# Designing a minibinder against a CDI immunity protein

A glutamate in a target loop stood out at this site, where it met both the first and fourth helices of the starting binder. The target was a CDI immunity protein domain-containing protein from Bacilli, possibly a single domain of it, and the binder was a 90-residue minibinder. All structures and binding effects described here were computed, and none was measured.

Target sequence: MKERIKENQLISESHFPVKIIFNEIENERFLDIIKVVCKGEGFGVEAGTCLFPNDLDAYDIAQGNGFVGVEFGLYSGEEVVITYNEFYFYLEIICKSYLIDFPEEKEIIKEKLEDYRELYSIK

Starting binder: GGRRLQRLRNRMEGIIYNLPEKYQAELYDIKDALFAYAAEGRVDEAREQLDKLEEVIRRVLREESDPESRRVALVLAQVVEDAREEVDRM

Here is the predicted structure of the unmutated complex.
Amino acid sequence: MKERIKENQLISESHFPVKIIFNEIENERFLDIIKVVCKGEGFGVEAGTCLFPNDLDAYDIAQGNGFVGVEFGLYSGEEVVITYNEFYFYLEIICKSYLIDFPEEKEIIKEKLEDYRELYSIK
Amino acid sequence: GGRRLQRLRNRMEGIIYNLPEKYQAELYDIKDALFAYAAEGRVDEAREQLDKLEEVIRRVLREESDPESRRVALVLAQVVEDAREEVDRM
Repeated sequence: MKERIKENQLISESHFPVKIIFNEIENERFLDIIKVVCKGEGFGVEAGTCLFPNDLDAYDIAQGNGFVGVEFGLYSGEEVVITYNEFYFYLEIICKSYLIDFPEEKEIIKEKLEDYRELYSIK
Repeated sequence: GGRRLQRLRNRMEGIIYNLPEKYQAELYDIKDALFAYAAEGRVDEAREQLDKLEEVIRRVLREESDPESRRVALVLAQVVEDAREEVDRM
């Protein structure tokens, strides 16, 4: 596990699932995960999952399973939905941490962060 | 529920990544087929994929003596049972 997000960087204590899930991402998976989340798609690790509304198909939406924001849920049952702006705040933290060790990925990550900002209208 | 199924799909993806690489391609293929059949309401085909996942899990437990690989296989078995419950509710 990597300490990409520290406890004191959380906007709220209730966001601890975000820290657990992002810190469990292996370095070898990191860039692939950034690419999918910046398209509004979720991912999973052993401890839990990240889910975007776009991960739900039309059947899910028809059943009333829709939501706004990004859901982080732990296998142990704890879950939180954070705003797209809050998600971006954490994206910048984890990407900054990753780029200390892998600076050669800077341009790709910058491009994906711009994609996310456009998708969700982040300033 | 589809939201529960999507959570199970994402979690299964993360768990499979933690197994020895030799099993990963096979498990990902079965997982993809499972959730494709589930999304189409094809319960019997989804159940067949769940049985295939169990078969691979038994093979991991037979072939691997490493405690971490065995622990992860048992975690996957739990998620497979949760997925079976969701498929059975369809």

Every replacement was made in the binder. Each trial was built on and compared with the template, meaning the best design up to that point.

## Trial 1: Valine 75 to tyrosine

With valine 75 changed to tyrosine, the predicted interaction suffered. Val75, in the binder's fourth helix, had only grazed target Glu46, and the variant could not be placed reliably on the target. An aromatic ring may have been too bulky here.

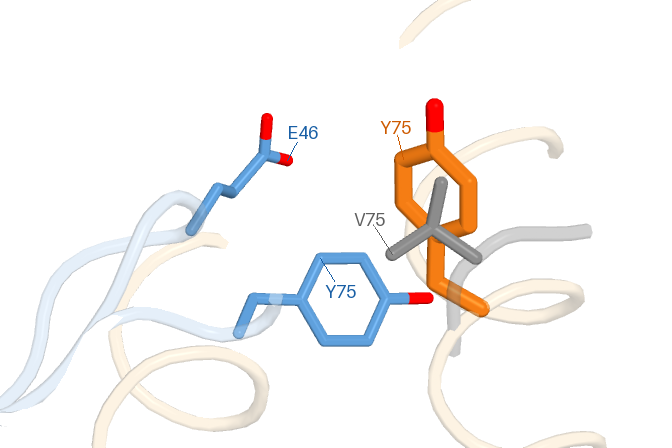
Valine 75 to tyrosine near target Glu46 and Tyr75, with the old side chain gray, the new one orange and target residues blue. Dashes in these pictures mark polar contacts in a single prediction; the text goes by what most predictions agree on, which may be fewer bonds.

## Trial 2: Arginine 3 to alanine

Arginine 3 to alanine worsened the predicted affinity. From the binder's opening loop, Arg3 had lain against target Leu51, Leu56, Asn65 and Phe67, hydrogen-bonded to the Asn65 backbone and formed a salt bridge with target Glu71. Alanine offered neither the reach nor the charge, which probably explained why no dependable pose emerged.

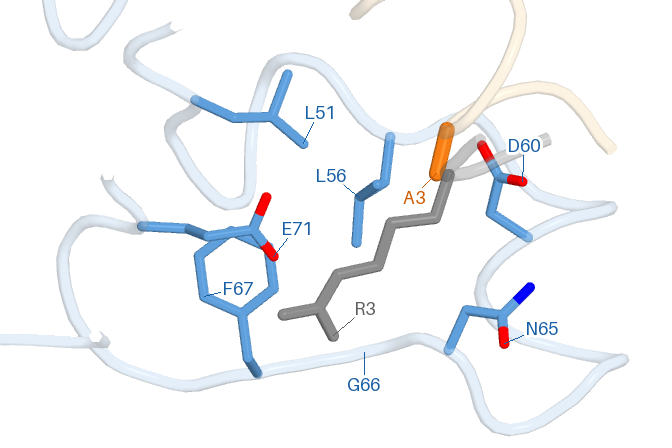
Arginine 3 to alanine, with target Leu51, Leu56, Asn65, Phe67 and Glu71.

## Trial 3: Glycine 2 to lysine and arginine 11 to leucine

Glycine 2 to lysine, together with arginine 11 to leucine, seemed to help predicted binding greatly. Lys2 traded a backbone hydrogen bond to target Asp60 for contact with Asn65. In the first helix, Arg11 had rested on target Tyr75, whereas Leu11 also reached Glu46, Gly48 and Thr49, a patch that plausibly suited a compact nonpolar group. Binder Val75 and Val79 settled against target Glu46 and Tyr75, respectively. This trial alone could not divide the credit, and both replacements entered the template.

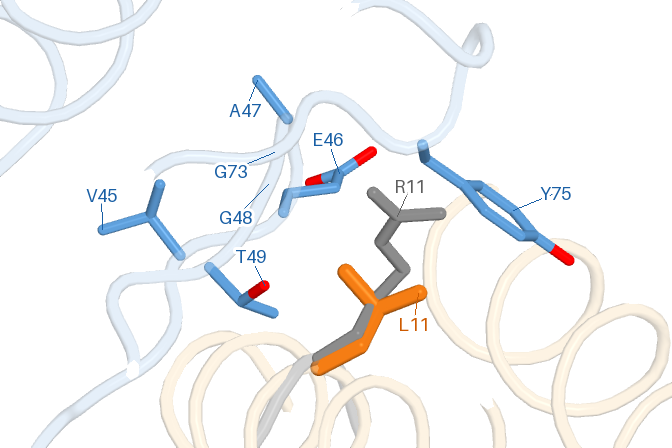
Arginine 11 to leucine, with target Glu46, Gly48, Thr49 and Tyr75.

## Trial 4: Isoleucine 15 to asparagine and valine 75 to methionine

Under isoleucine 15 to asparagine and valine 75 to methionine, the modelled interaction suffered badly. Asn15 kept the first helix's contact with target Glu46, but Met75 left that residue for target Tyr75, and binder Glu68 came close to the like-charged Glu46. Reduced nonpolar cover around Glu46 may have hurt, though neither replacement could be blamed individually.

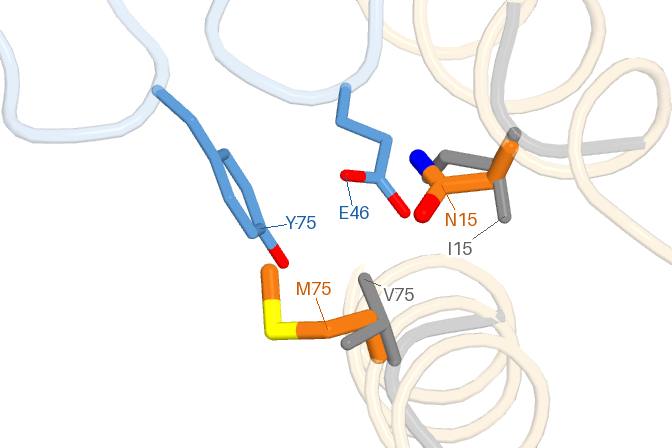
Valine 75 to methionine and isoleucine 15 to asparagine, with target Glu46 and Tyr75.

## Trial 5: Tyrosine 17 to glutamate

Tyrosine 17 to glutamate lowered the expected affinity. Both side chains leaned from the first helix onto target Arg29, so the contacts did not explain the loss. Perhaps the ring made a broader seat for arginine, or the nearby target Glu26 and Glu28 disfavored another acid.

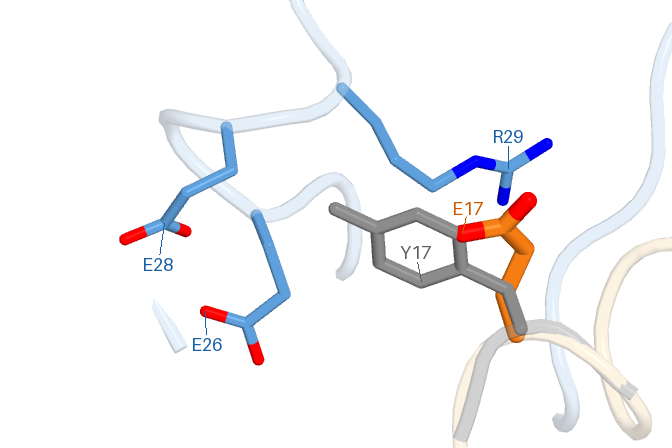
Tyrosine 17 to glutamate, with target Glu26, Glu28 and Arg29.

## Trial 6: Lysine 2 to serine

Lysine 2 to serine seemed not to matter for predicted binding. Serine gave up the contact with target Asn65 and merely brushed Asp60, while binder Val75 slipped off Glu46. Lysine stayed in the template, but it appeared dispensable, pointing to Leu11 as the main source of the gain in trial 3.

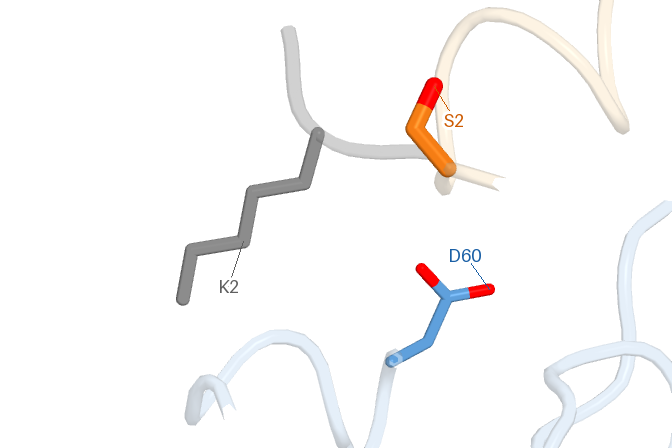
Lysine 2 to serine near target Asp60, with the old binder laid onto the new pose.

## Trial 7: Alanine 39 to glycine

After alanine 39 to glycine, the computed interaction was essentially unaffected. This second-helix position only skimmed target Asp57 with either residue, so the methyl group apparently contributed little. The template kept alanine.

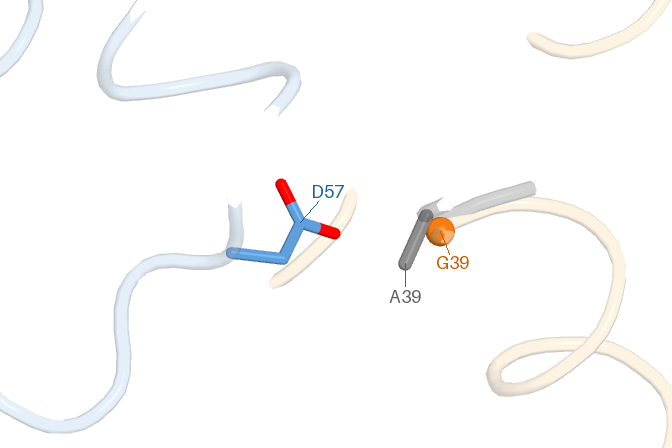
Alanine 39 to glycine, with target Asp57.

## Trial 8: Valine 75 to leucine

Valine 75 to leucine improved the predicted affinity. Valine had touched target Glu46 only, while leucine spanned Glu46 and target Tyr75, although binder Glu68 again drew near Glu46. Leucine seemed to fit the gap: longer than valine, less bulky than tyrosine, and able to hold the Glu46 contact that methionine had lost. It joined the template.

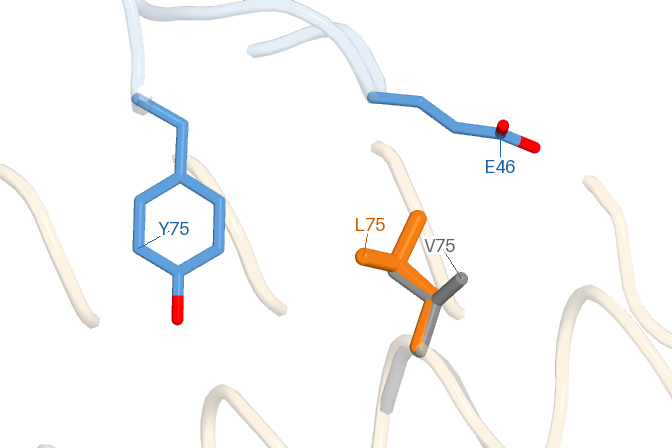
Valine 75 to leucine, with target Glu46 and Tyr75.

## Trial 9: Glutamate 13 to arginine

Glutamate 13 to arginine seemed to hurt predicted binding severely. Glu13, in the first helix, had formed a salt bridge with target Arg29, and the variant had no trustworthy pose. The reversal probably turned attraction into repulsion at a positive spot on this largely acidic surface.

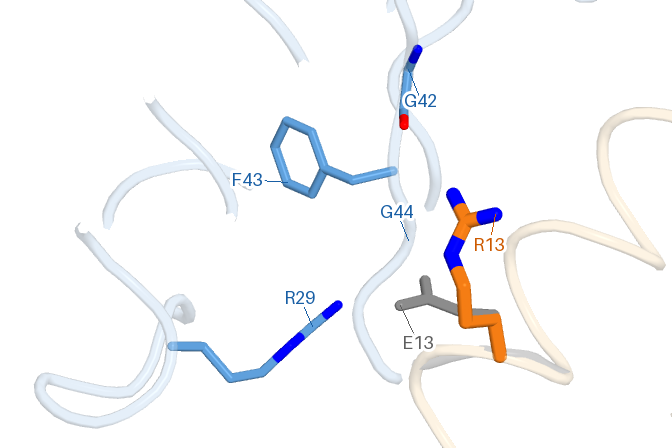
Glutamate 13 to arginine, laid onto the earlier design's pose, with target Arg29 and Phe43.

## Trial 10: Leucine 11 to glutamate and arginine 71 to leucine

With leucine 11 to glutamate and arginine 71 to leucine, the predicted interaction suffered heavily. Leu11 had covered target Gly48, Thr49 and Tyr75, and Arg71, in the binder's fourth helix, had made a salt bridge with Glu46. The variant found no convincing placement. Either burying an acid or removing the partner of Glu46 could have been responsible.

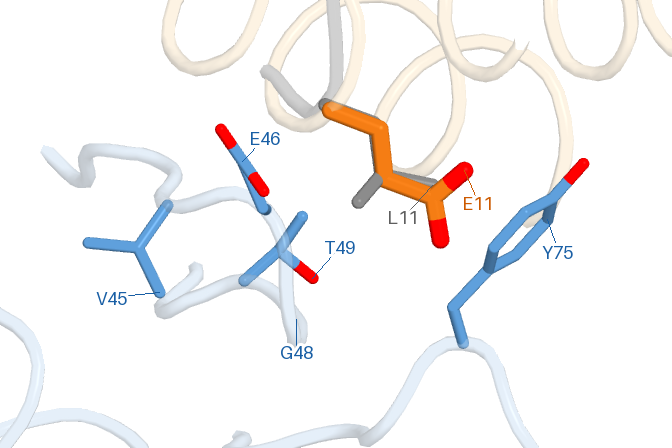
Leucine 11 to glutamate, laid onto the earlier design's pose, with target Glu46, Gly48, Thr49 and Tyr75.

## Trial 11: Asparagine 10 to leucine and isoleucine 15 to asparagine

Asparagine 10 to leucine, paired with isoleucine 15 to asparagine, roughly maintained the computed affinity. In the first helix, Leu10 lost a hydrogen bond to the target's Cys50 backbone, kept Phe43 and Thr49, and added Gly42. Asn15 still touched target Glu46. Binder Arg3 stopped resting on Asn65, and Gln6 left Leu51 and Asp55. The replacements might have been individually neutral or might have cancelled, and neither was retained here.

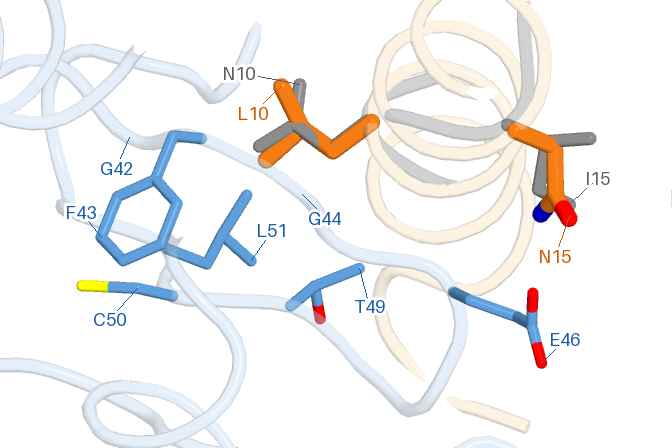
Asparagine 10 to leucine and isoleucine 15 to asparagine, with target Gly42, Phe43, Glu46, Thr49 and Cys50.

## Trial 12: Asparagine 18 to aspartate

Asparagine 18 to aspartate seemed to make little difference to modelled binding. Aspartate stayed against target Glu46 but lost the hydrogen bond to it and brought negative charge near both Glu46 and Glu26. Binder Tyr17 also left Glu26. The contacts did not explain this tolerance, though size may have mattered more than charge at this first-helix position. Asparagine was kept.

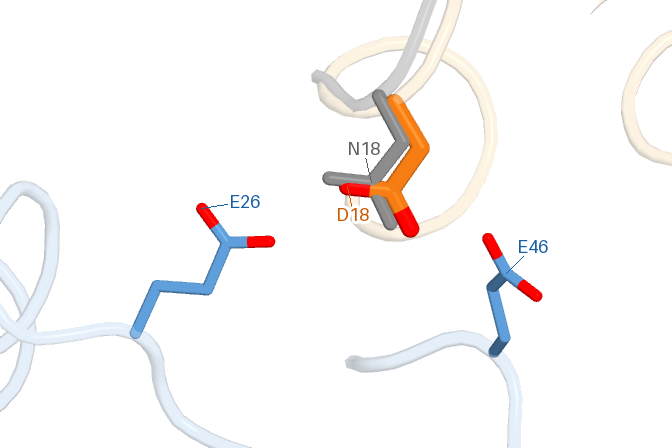
Asparagine 18 to aspartate, with target Glu26 and Glu46.

## Trial 13: Leucine 11 to arginine

When leucine 11 was returned to arginine, the expected interaction suffered sharply. Arginine touched target Thr49 and Tyr75 but missed Gly48, and a salt bridge gained between binder Arg7 and target Glu71 did not compensate. This single replacement confirmed the importance of Leu11 in the models and suggested that its patch preferred close nonpolar packing to charge.

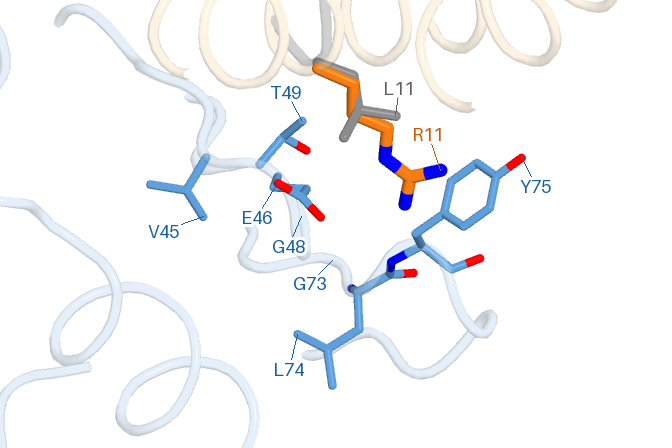
Leucine 11 to arginine, with target Glu46, Gly48, Thr49 and Tyr75.

## Trial 14: Glutamine 6 to tyrosine

Glutamine 6 to tyrosine left the predicted affinity about level. Gln6, early in the first helix, had lain on target Leu51 and Asp55. Tyrosine instead met Leu56 and hydrogen-bonded to Asp57 and Asp60. Binder Lys2 gained Asp60 and Arg7 paired with target Glu71, but Arg3 lost packing against Leu56 and Asn65, and Ala39 left Asp57. Gains and losses apparently balanced, and glutamine remained.

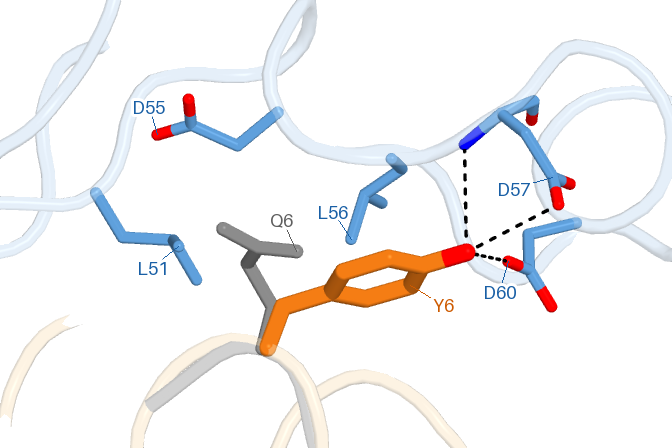
Glutamine 6 to tyrosine, with target Leu51, Asp55, Leu56, Asp57 and Asp60.

## Trial 15: Asparagine 18 to phenylalanine

Asparagine 18 to phenylalanine seemed to do great harm to predicted binding. The ring lay on target Glu26, abandoning the hydrogen bond and packing with Glu46. Binder Ile15 also lost Glu46, and Leu75 lost target Tyr75. Since aspartate had been tolerated without that hydrogen bond, bulk was the likelier cause.

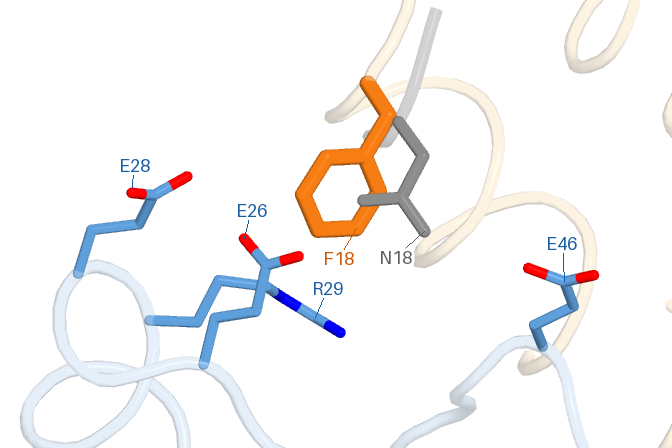
Asparagine 18 to phenylalanine, with target Glu26, Arg29 and Glu46.

## Trial 16: Asparagine 10 to leucine

With asparagine 10 to leucine alone, the computed interaction benefited. Leucine again covered target Gly42, Phe43 and Thr49, and nonpolar packing there apparently outweighed the lost hydrogen bond to Cys50. Binder Gln6 moved from Leu51 to Leu56 and hydrogen-bonded to Asp57. Leu10 entered the template, and its gain implied that Asn15 had offset it in trial 11.

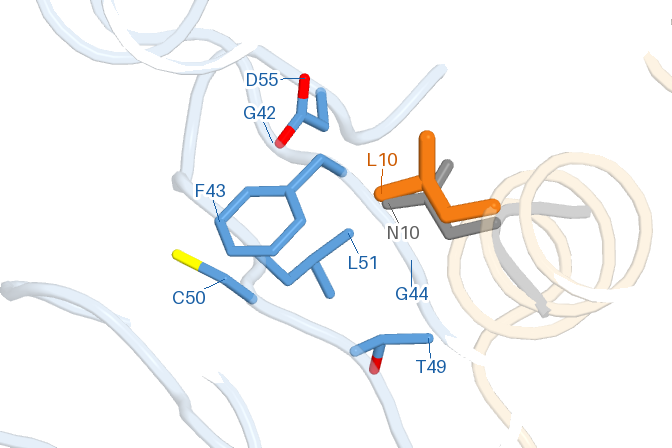
Asparagine 10 to leucine, with target Gly42, Phe43, Thr49 and Cys50.

## Trial 17: Asparagine 18 to tyrosine

Asparagine 18 to tyrosine greatly worsened the modelled affinity. Like phenylalanine, tyrosine exchanged target Glu46 for Glu26. Binder Leu5, Gln6 and Leu11 lost target Tyr59, Asp55 and Thr49, respectively. The hydroxyl offered no rescue, again suggesting that a ring here unsettled the first helix's fit.

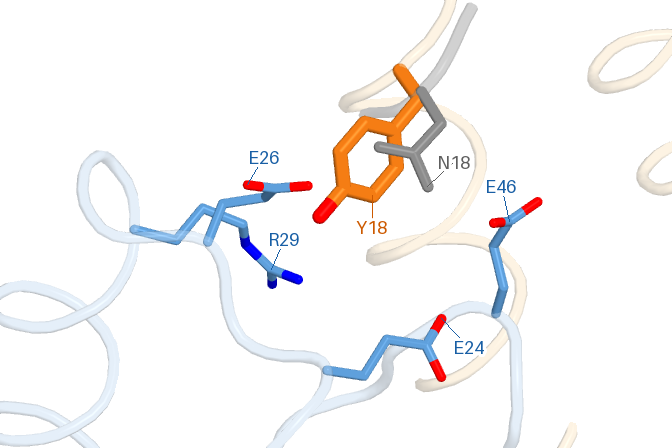
Asparagine 18 to tyrosine, with target Glu26, Arg29 and Glu46.

## Trial 18: Glutamate 85 to alanine

Glutamate 85 to alanine seemed immaterial to predicted binding. Neither side chain made lasting contact with the target from this fourth-helix position, and the template was unchanged.

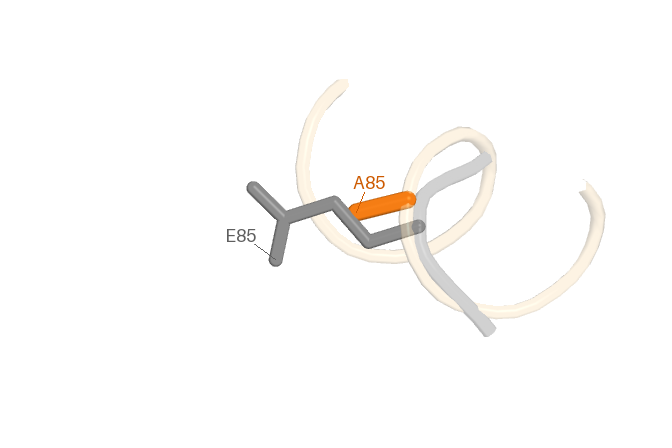
Glutamate 85 to alanine, with no target residue close enough to be drawn.

## The final design

The best design came from trial 16 and carried glycine 2 to lysine, asparagine 10 to leucine, arginine 11 to leucine and valine 75 to leucine. Its predicted binding was far better than that of the start, and its interface was modelled with confidence.

Final binder: GKRRLQRLRLLMEGIIYNLPEKYQAELYDIKDALFAYAAEGRVDEAREQLDKLEEVIRRVLREESDPESRRVALLLAQVVEDAREEVDRM

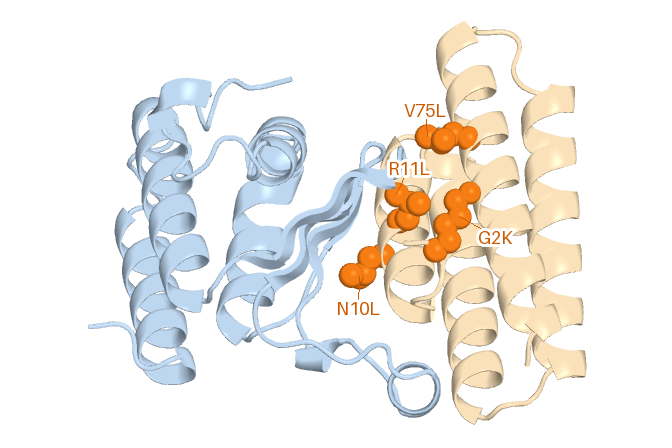
The whole final complex, with the target pale blue, the binder pale orange and side chains that differ from the start as orange spheres.

## What the target wanted

The predictions favored medium-sized nonpolar side chains at the center: binder Leu10 on target Gly42, Phe43 and Thr49, Leu11 on Gly48, Thr49 and Tyr75, and Leu75 between target Glu46 and Tyr75. Around Glu46 they favored isoleucine at binder position 15 and a small polar residue at 18. Binder Arg71 kept its salt bridge there, although it was never tested alone.

At the edges, they favored binder Glu13 and Tyr17 near target Arg29, and arginine over alanine at position 3. The final model showed no steady Glu13 salt bridge, however, and Arg3 only made a backbone hydrogen bond to target Asn65, while binder Arg4 and Arg7 paired with target Glu71 and Glu79. Binder positions 2, 6, 39 and 85 tolerated the alternatives tried.

The predicted liabilities were aromatic rings at binder positions 18 and 75, arginine at 11 or 13, glutamate at 17, and probably asparagine at 15. Despite the target's acidity, the models favored snug nonpolar packing in the middle of the site, with charged partners around its rim.